The target is Protein C10, from Coccoidea, in a sequence that may be one domain of it: MESNHLQTPEYQVSVILLQILEKLKEEPAASKLKSAKVLAGNDSMRIMQYVLPIVMQVQMEVLKINGYEDTRESLMKFTQLVKDLEERDTAIKNLHDVLKSHYLPHVTVYHDKGSSLTLYD
The starting binder is a nanobody, its residues numbered straight along the chain: EVQLQESGGGLVQAGGSLRLSCAASGRTSSIFSMGWFRQAPGKEREFVAEIFWVVNYTYYADSVKGRFTISRDNAKNTVYLQMNSLKPEDTAVYYCAATLRSNYNERYWGQGTQVTVSS

Predicted starting complex, target first:
Amino acid sequence: MESNHLQTPEYQVSVILLQILEKLKEEPAASKLKSAKVLAGNDSMRIMQYVLPIVMQVQMEVLKINGYEDTRESLMKFTQLVKDLEERDTAIKNLHDVLKSHYLPHVTVYHDKGSSLTLYD
Amino acid sequence: EVQLQESGGGLVQAGGSLRLSCAASGRTSSIFSMGWFRQAPGKEREFVAEIFWVVNYTYYADSVKGRFTISRDNAKNTVYLQMNSLKPEDTAVYYCAATLRSNYNERYWGQGTQVTVSS
């Protein structure tokens, strides 16, 4: 039996978020995101319209790999779990902010606390 | 399809330091994370530390936080565990582990390296 630390919701959520971020950097999602950003330009509503569905699809695919149902309801439950945990877990908050930055480009401005997360190449 | 080789274990006095290394070979381009687990005699294997490739994210067990530091060498597919302020309860076989992007649910294991901390 592996360490009980690996069974905590904090670890499990962190790993799922990391898997989502990895998948968003891989093909085909990376190219789809690039194309969607070109189509949206600088319009925040178009970014939500064109970019967010791609991010949601990747999230649902990763959730399925991790034993969740591949449904919008499952994604909503996972997102609420992330929100609950990030109130007491700074690492989860930082990972979630990186994820949101794909479709909310000014998220780091809302979290101006003298530090910010930058996506690695 | 990934092979892991640990090194750096040994005997050290309490309060001392050791640095473990783990070199990965084989299909290393698929690495998602690498980390360290440990197992003391008669106990279950427990998580120690992990480092992820995608955003340079590190994660530690509470029992080692502030004393141990995991790091990686991008050029060598190698991770290190710097162990400071060692205690007798850190005595264990330390195993390197890796996860791959091809199957996040499986870990590949090294053979282990013995760390013994004497009082």
Every structure and every binding outcome described here comes from a computational prediction model, not from a measurement.

Begin with the starting design as the baseline. Tyr57, in the nanobody's CDR2 loop, lies against the target's Leu18, Ala91 and Leu95. Replace it in Tyr57His. Would you expect this variant to bind the target less well than the baseline? No, it is predicted to bind about as well. His57 keeps all three neighbors, and as histidine is also a flat aromatic ring, it probably fills much the same role. The baseline stays as it was.

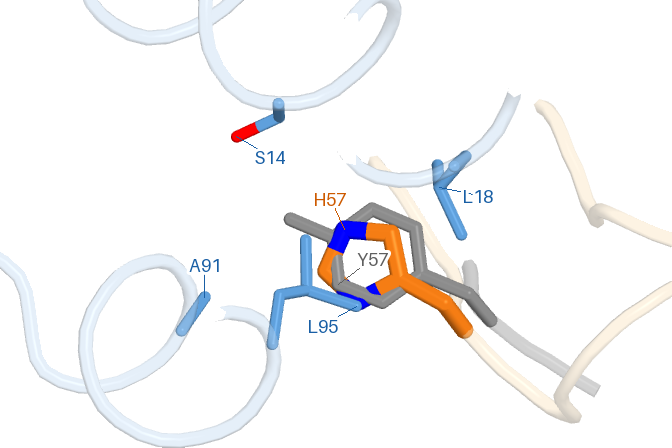
Tyr57His with target residues Ser14, Leu18, Ala91 and Leu95; the old side chain is gray, the new one orange and the target blue. The close-ups each come from a single predicted structure, whose polar contacts are dashed; the text counts only contacts that most of the models share.

Next, two CDR2 substitutions come together: Phe52Tyr and Val55Arg. Phe52 presses on the target's Val15 and Leu18, while Val55 only grazes Leu18, Leu21, Leu95 and Tyr120. If both were made, would you call the result a stronger or a weaker binder? Much weaker, by prediction, so neither is kept. The model finds no dependable placement for the variant, leaving no new contacts to read. A charged arginine among leucines is a plausible problem, though the pair can't be separated here.

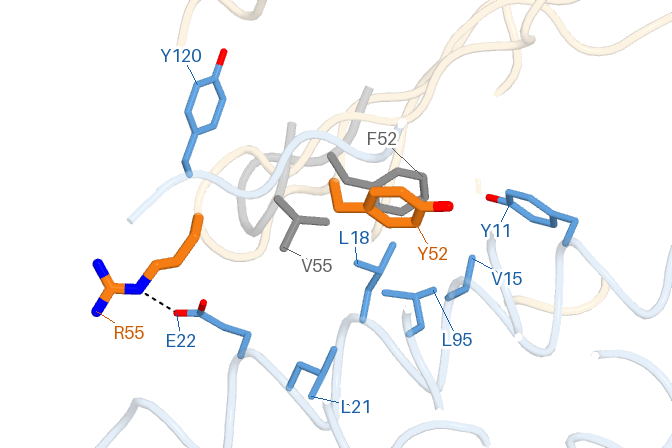
Phe52Tyr and Val55Arg near target residues Val15, Leu18, Leu21, Leu95 and Tyr120.

Now look at CDR1, where Phe32 rests on the target's Leu18, Gln19 and Glu22, and at CDR3, where Arg107 hydrogen-bonds to the target's Tyr11. The step combines Phe32Ser with Arg107Val. Is this variant worth pursuing for binding? No, it is predicted to bind far worse, and the baseline stands. Its pose is too uncertain to show what replaces the lost contacts. Serine is small and polar, so it likely gives up most of the surface that phenylalanine offered, but valine at 107 may share the blame.

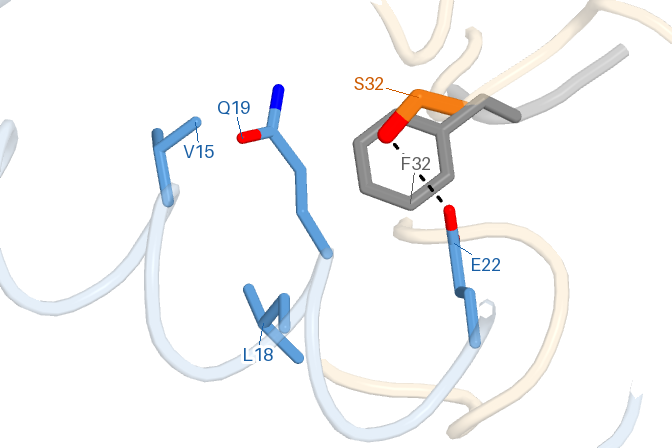
Phe32Ser beside target residues Val15, Leu18, Gln19 and Glu22.

What if position 32 keeps its ring? Phe32Tyr does that, and it arrives with Tyr104Met in CDR3, where Tyr104 leans on the target's Gln19. How does binding shift, if at all, with this variant? It shifts sharply downward in the prediction, and both substitutions are dropped. Again the model commits to no reliable pose. Tyrosine adds a polar hydroxyl, and methionine removes an aromatic ring; either could matter, and this step doesn't say which.

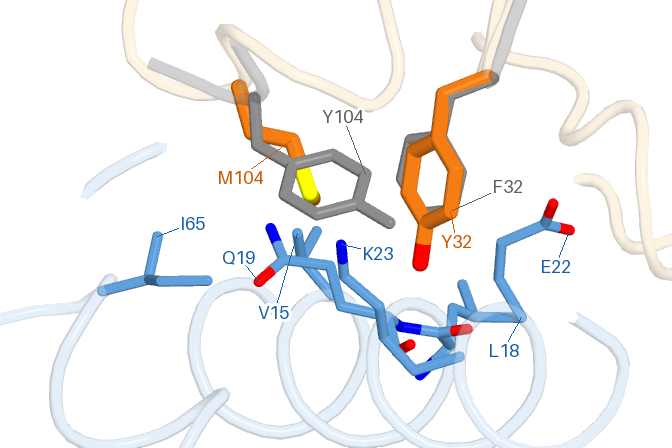
Phe32Tyr and Tyr104Met, laid onto the earlier design's pose, near target residues Leu18, Gln19, Glu22 and Lys23.

Try a larger ring instead: Phe32Trp, joined by Arg107Leu. The old residues are familiar, Phe32 against Leu18, Gln19 and Glu22 of the target, and Arg107 bonded to its Tyr11. Determine whether predicted binding rises. No, it falls a long way, and the baseline is unchanged. No trustworthy set of new contacts emerges. Leucine can't make a side-chain hydrogen bond as arginine does, which probably hurts, although the bulkier tryptophan may hurt too.

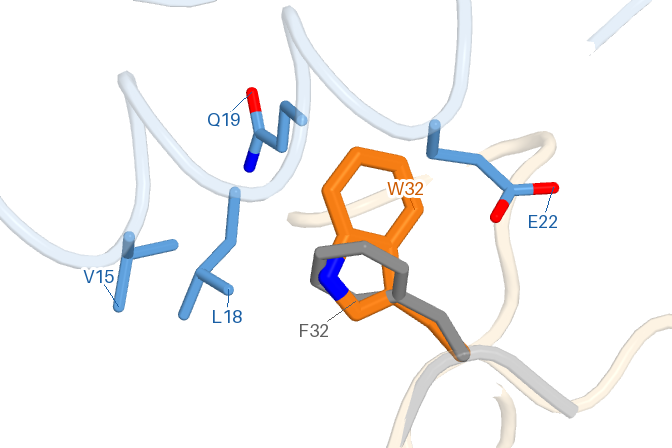
Phe32Trp, laid onto the earlier design's pose, with target residues Val15, Leu18, Gln19 and Glu22.

Consider Phe32Lys together with Val54Tyr. Phe32 has the contacts already described; Val54, in CDR2, sits against the target's Leu18, Leu21 and Glu22. Should this pair be avoided? Yes, predicted binding drops heavily, and neither substitution is carried forward. The placement is once more unreliable. Lysine could in principle attract Glu22, but it is a poor stand-in for a nonpolar ring beside Leu18, which may be the larger effect. The tyrosine's share is unknown.

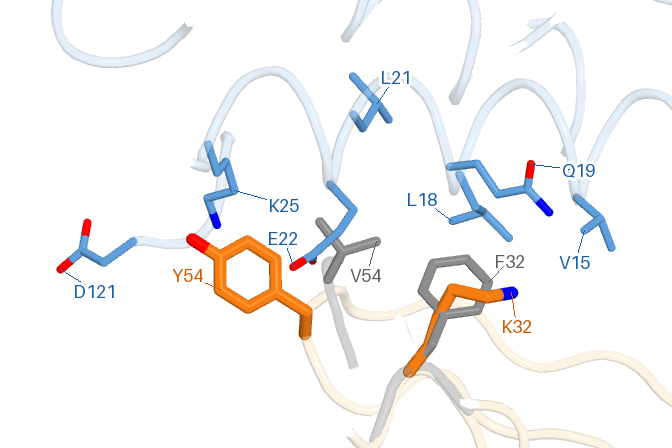
Phe32Lys and Val54Tyr, laid onto the earlier design's pose, around target residues Leu18, Gln19, Leu21, Glu22 and Lys25.

Val54 can also become an acid. Here Val54Asp is paired with Tyr104Gly, so one residue that touches Leu18, Leu21 and Glu22 changes along with another that touches Gln19. Would this variant bind the target less well than the baseline? Yes, far less well according to the model, and the baseline remains. The new contacts can't be read with confidence. Aspartate's negative charge would likely be unwelcome near Glu22, while glycine leaves position 104 with no side chain to offer.

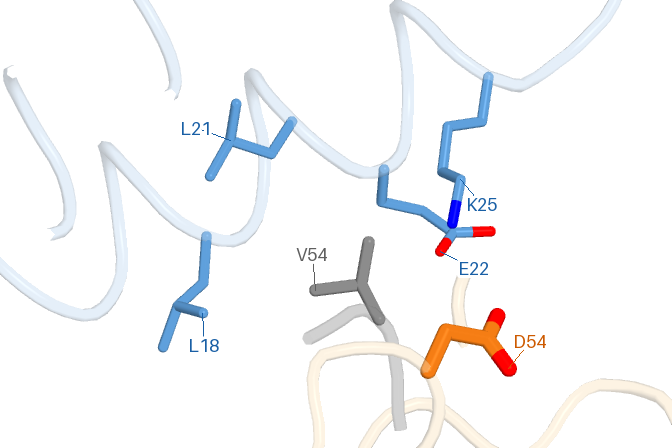
Val54Asp, laid onto the earlier design's pose, near target residues Leu18, Leu21, Glu22 and Lys25.

Two tyrosines now lose their hydroxyls: Tyr57Phe and Tyr104Phe. Recall that Tyr57 lies on Leu18, Ala91 and Leu95 of the target, and Tyr104 on Gln19. If both were made, would you call the result a stronger or a weaker binder? Stronger, by prediction, and both join the baseline. Phe57 holds the same three neighbors, while Phe104 keeps Gln19 and adds Lys23. Both rings stay and become less polar, which probably suits the nonpolar patch around position 57, though the two effects aren't separated.

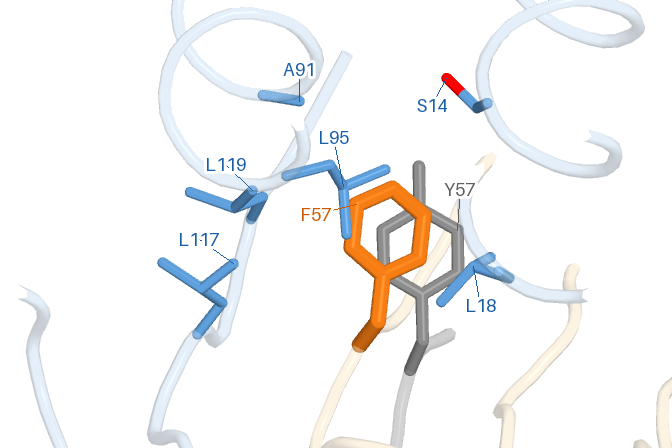
Tyr57Phe with target residues Ser14, Leu18, Ala91, Leu95, Leu117 and Leu119.

With Phe57 and Phe104 in place, turn to Phe32Leu plus Tyr59Phe. Tyr59, in CDR2, packs against the target's His5 and Tyr11; Phe32 still covers Leu18, Gln19 and Glu22. Is this variant worth pursuing for binding? No, it is predicted to be much worse, and the baseline holds. No confident arrangement replaces the old one. Leucine is nonpolar but lacks the aromatic ring, a possible reason, while the loss of Tyr59's hydroxyl can't be ruled out.

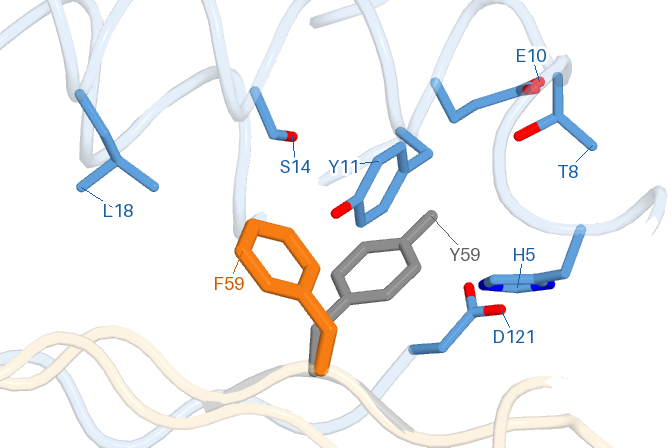
Tyr59Phe, laid onto the earlier design's pose, near target residues His5, Thr8, Tyr11 and Ser14.

Return to CDR2 for Phe52Tyr with Val54Leu. Phe52 touches Val15 and Leu18 of the target, and Val54 touches Leu18, Leu21 and Glu22. How does binding shift, if at all? It shifts far downward in the prediction, so the baseline keeps Phe52 and Val54. The model offers no firm pose. Both replacements are close in character to the originals, and the contacts give no clear explanation for so large a loss.

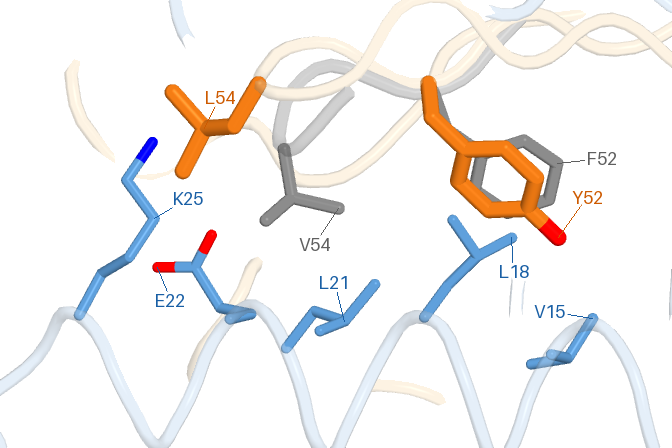
Val54Leu and Phe52Tyr, laid onto the earlier design's pose, with target residues Val15, Leu18, Leu21, Glu22 and Lys25.

One substitution stands alone in this step: Arg101Lys, in CDR3. Arg101 lies along the target's Glu22 and forms salt bridges with both Glu22 and Glu26. Determine whether predicted binding rises. Yes, it rises, and Lys101 enters the baseline. Lysine stays against Glu22 and keeps that salt bridge, but the one to Glu26 is gone. The retained positive charge fits an acidic neighbor; why fewer salt bridges should score as better binding, the contacts don't explain.

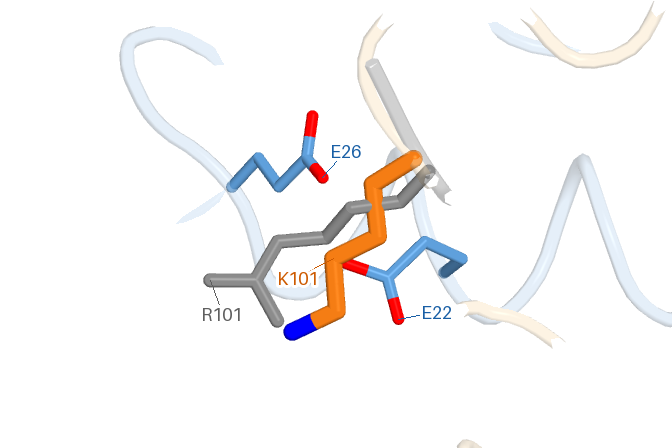
Arg101Lys facing target residues Glu22 and Glu26.

Phe32Trp returns, this time with Asn56His. Asn56, in CDR2, only brushes the target's Ser116, Leu117 and Thr118, whereas Phe32 is well seated on Leu18, Gln19 and Glu22. Should this pair be avoided? Yes, predicted binding drops greatly, and the baseline is untouched. Yet Trp32 is modelled against the same three residues, and His56 gains a contact with Ser115. Nothing in those contacts accounts for the loss; tryptophan's extra size is only a suspicion.

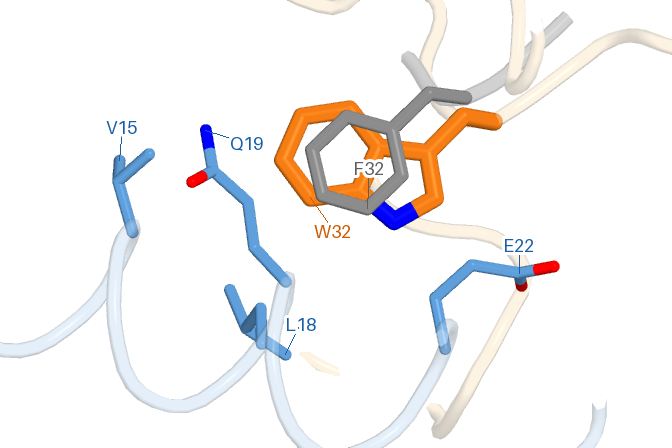
Phe32Trp with target residues Val15, Leu18, Gln19 and Glu22.

Next come Val55Ser and Asn56Trp, neighbors in CDR2. In the current baseline Val55 rests on the target's Leu119, and Asn56 has its light touch on Ser116, Leu117 and Thr118. Would this variant bind the target less well than the baseline? Yes, far less well in the prediction, and neither change is kept. Ser55 still meets Leu119, Trp56 just reaches Thr118, and the binder's Phe57 picks up Leu117. Serine is more polar than valine, perhaps a poorer match for leucine, but that hardly explains the size of the drop.

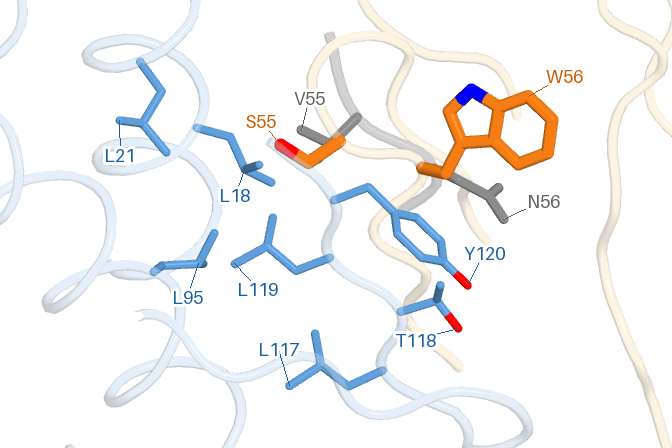
Val55Ser and Asn56Trp near target residues Leu95, Leu117, Thr118, Leu119 and Tyr120.

Consider Phe32Ile with Asn105His. Phe32 has its usual place on Leu18, Gln19 and Glu22; Asn105, in CDR3, uses its side chain to hydrogen-bond to the backbone of the target's Ile65. If both were made, would you call the result a stronger or a weaker binder? Much weaker, as modelled, and the baseline stays. The new pose isn't dependable. Isoleucine is nonpolar but not aromatic, which may count against it, and disturbing Asn105's bond may add to the loss.

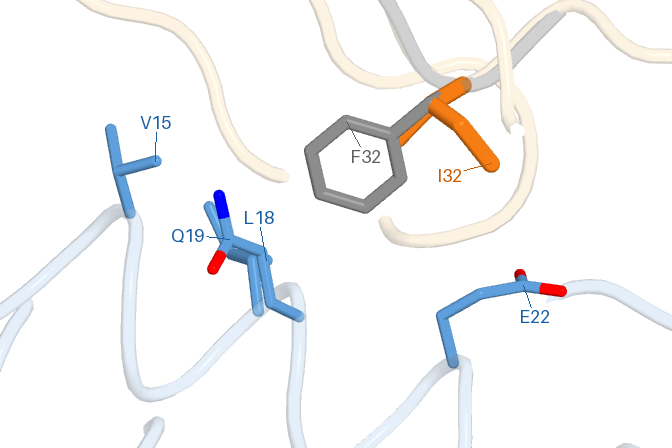
Phe32Ile, laid onto the earlier design's pose, near target residues Val15, Leu18, Gln19 and Glu22.

Now Phe32Tyr is joined by Tyr59Trp. Phe32's partners are unchanged, and Tyr59 lies against the target's Tyr11. Is this variant worth pursuing for binding? No, it is predicted to bind far worse, so Phe32 and Tyr59 remain. The model gives no confident contacts for either newcomer. Tryptophan is bulkier than tyrosine and may not fit the same space, but the change at 32 could equally be responsible.

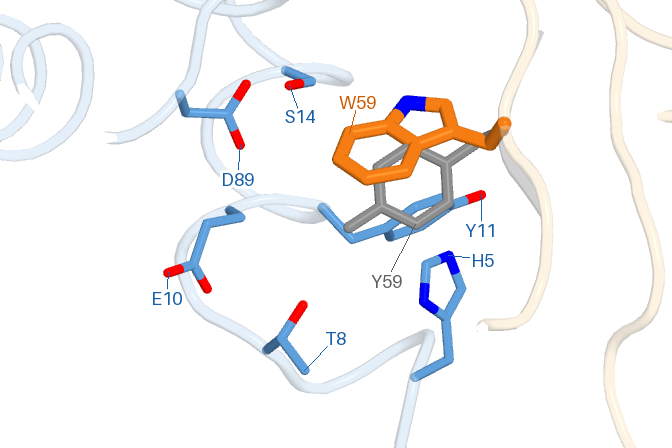
Tyr59Trp near target residues His5, Thr8, Glu10, Tyr11 and Ser14.

Phe52Tyr has so far appeared only in company; here it is by itself. Phe52 presses on the target's Val15 and Leu18. How does binding shift, if at all? It shifts downward, a plain predicted loss, and Phe52 stays. Tyr52 keeps Leu18 but lets go of Val15, and the binder's Arg107 loses its hydrogen bond to the target's Tyr11. The added hydroxyl probably sits less comfortably against nonpolar side chains.

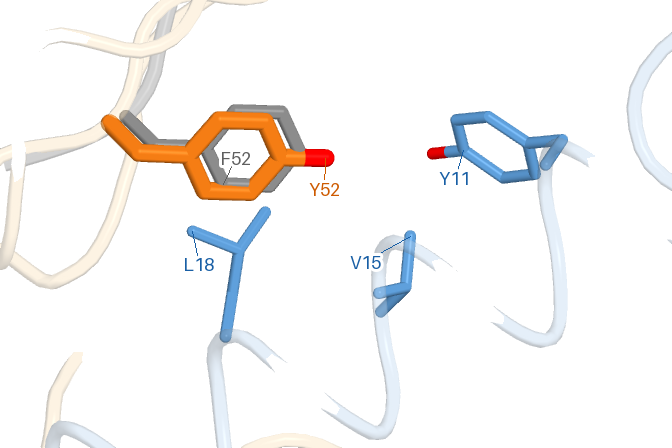
Phe52Tyr with target residues Tyr11, Val15 and Leu18.

In CDR3, Lys101 holds a salt bridge with the target's Glu22, and the side chain of Asn105 bonds to the backbone of Ile65. This step makes Lys101His and Asn105Tyr. Determine whether predicted binding rises. No, it falls far, and the baseline is kept. The nanobody is modelled in a different pose, with His101 on the target's Met45 and Tyr105 on Met76 and Thr79. Histidine carries a positive charge less reliably than lysine, so a weaker hold on Glu22 may contribute.

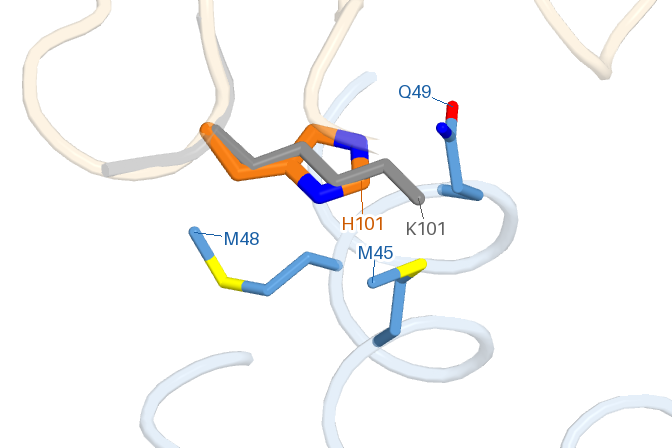
Lys101His near target residues Met45, Met48 and Gln49, with the old binder laid onto the new pose.

Finally, Val54Ile and Val55Leu. Val54 touches Leu18, Leu21, Glu22 and Lys25 of the target, and its backbone hydrogen-bonds to Lys25; Val55 rests on Leu119. Should this pair be avoided? No, it is predicted to improve binding, and both are carried forward. Ile54 keeps the four side-chain neighbors, though the backbone bond is no longer seen. Leu55 moves from Leu119 to light contact with Leu21, Leu95 and Val98. Extra nonpolar bulk among such residues is a likely benefit, with the credit shared between the two.

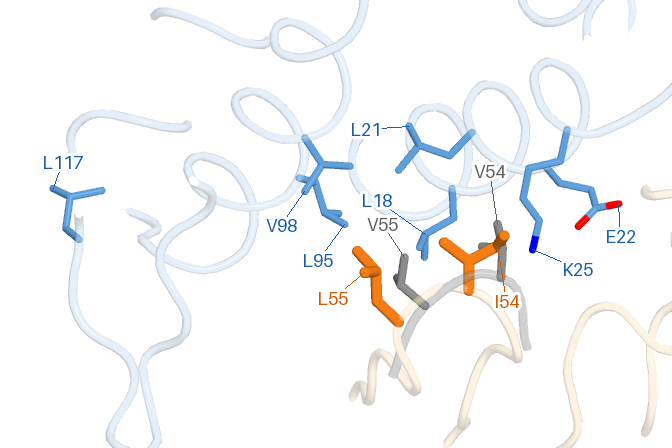
Val54Ile and Val55Leu near target residues Leu18, Leu21, Glu22, Lys25, Leu95 and Val98.

That variant is the overall best, predicted to bind far better than the starting design. It carries Val54Ile, Val55Leu, Tyr57Phe, Arg101Lys and Tyr104Phe: EVQLQESGGGLVQAGGSLRLSCAASGRTSSIFSMGWFRQAPGKEREFVAEIFWILNFTYYADSVKGRFTISRDNAKNTVYLQMNSLKPEDTAVYYCAATLKSNFNERYWGQGTQVTVSS

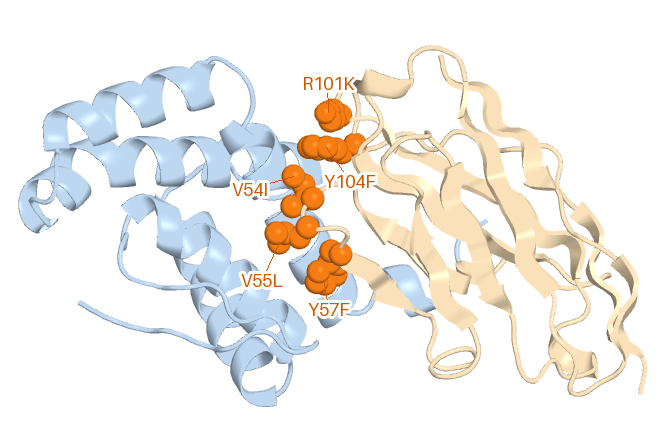
The whole final complex, with the target pale blue, the binder pale orange and the side chains that differ from the start shown as orange spheres.

What does this target want from a binder? The predictions favor a nonpolar, largely aromatic surface laid over the helix that carries Val15, Leu18, Leu21 and Glu22. Phenylalanine at 52 has the clearest support, since tyrosine there weakens predicted binding even on its own. Phenylalanine at 32 is the safest choice: serine, lysine, leucine, isoleucine, tyrosine and tryptophan all accompany large losses, though always beside a second change. At 57 an aromatic ring suits Leu18, Ala91 and Leu95; histidine does as well as tyrosine, and phenylalanine belongs to an improving pair. Phenylalanine at 104 comes from that same pair, while methionine and glycine there appear only in failing ones.

At 54 and 55, isoleucine and leucine succeed together. Tyrosine, aspartate and leucine at 54, and arginine and serine at 55, all sit in much weaker pairs, so nonpolar character seems helpful but isn't enough by itself.

Around this core, polar partners matter. Lysine at 101 is favored opposite Glu22, and it outperforms arginine in a direct comparison. The predictions also favor keeping Tyr59 near His5 and Tyr11, Asn105 bonded to the backbone of Ile65, and Arg107, which in the final model bonds to Tyr11 and forms a salt bridge with Glu2. Replacements at these three were tested only in combination, so their individual importance remains an inference. The same caution covers Asn56, where histidine and tryptophan both coincide with large losses. Above all, avoid adding polarity at 52 or disturbing Phe32 without strong reason.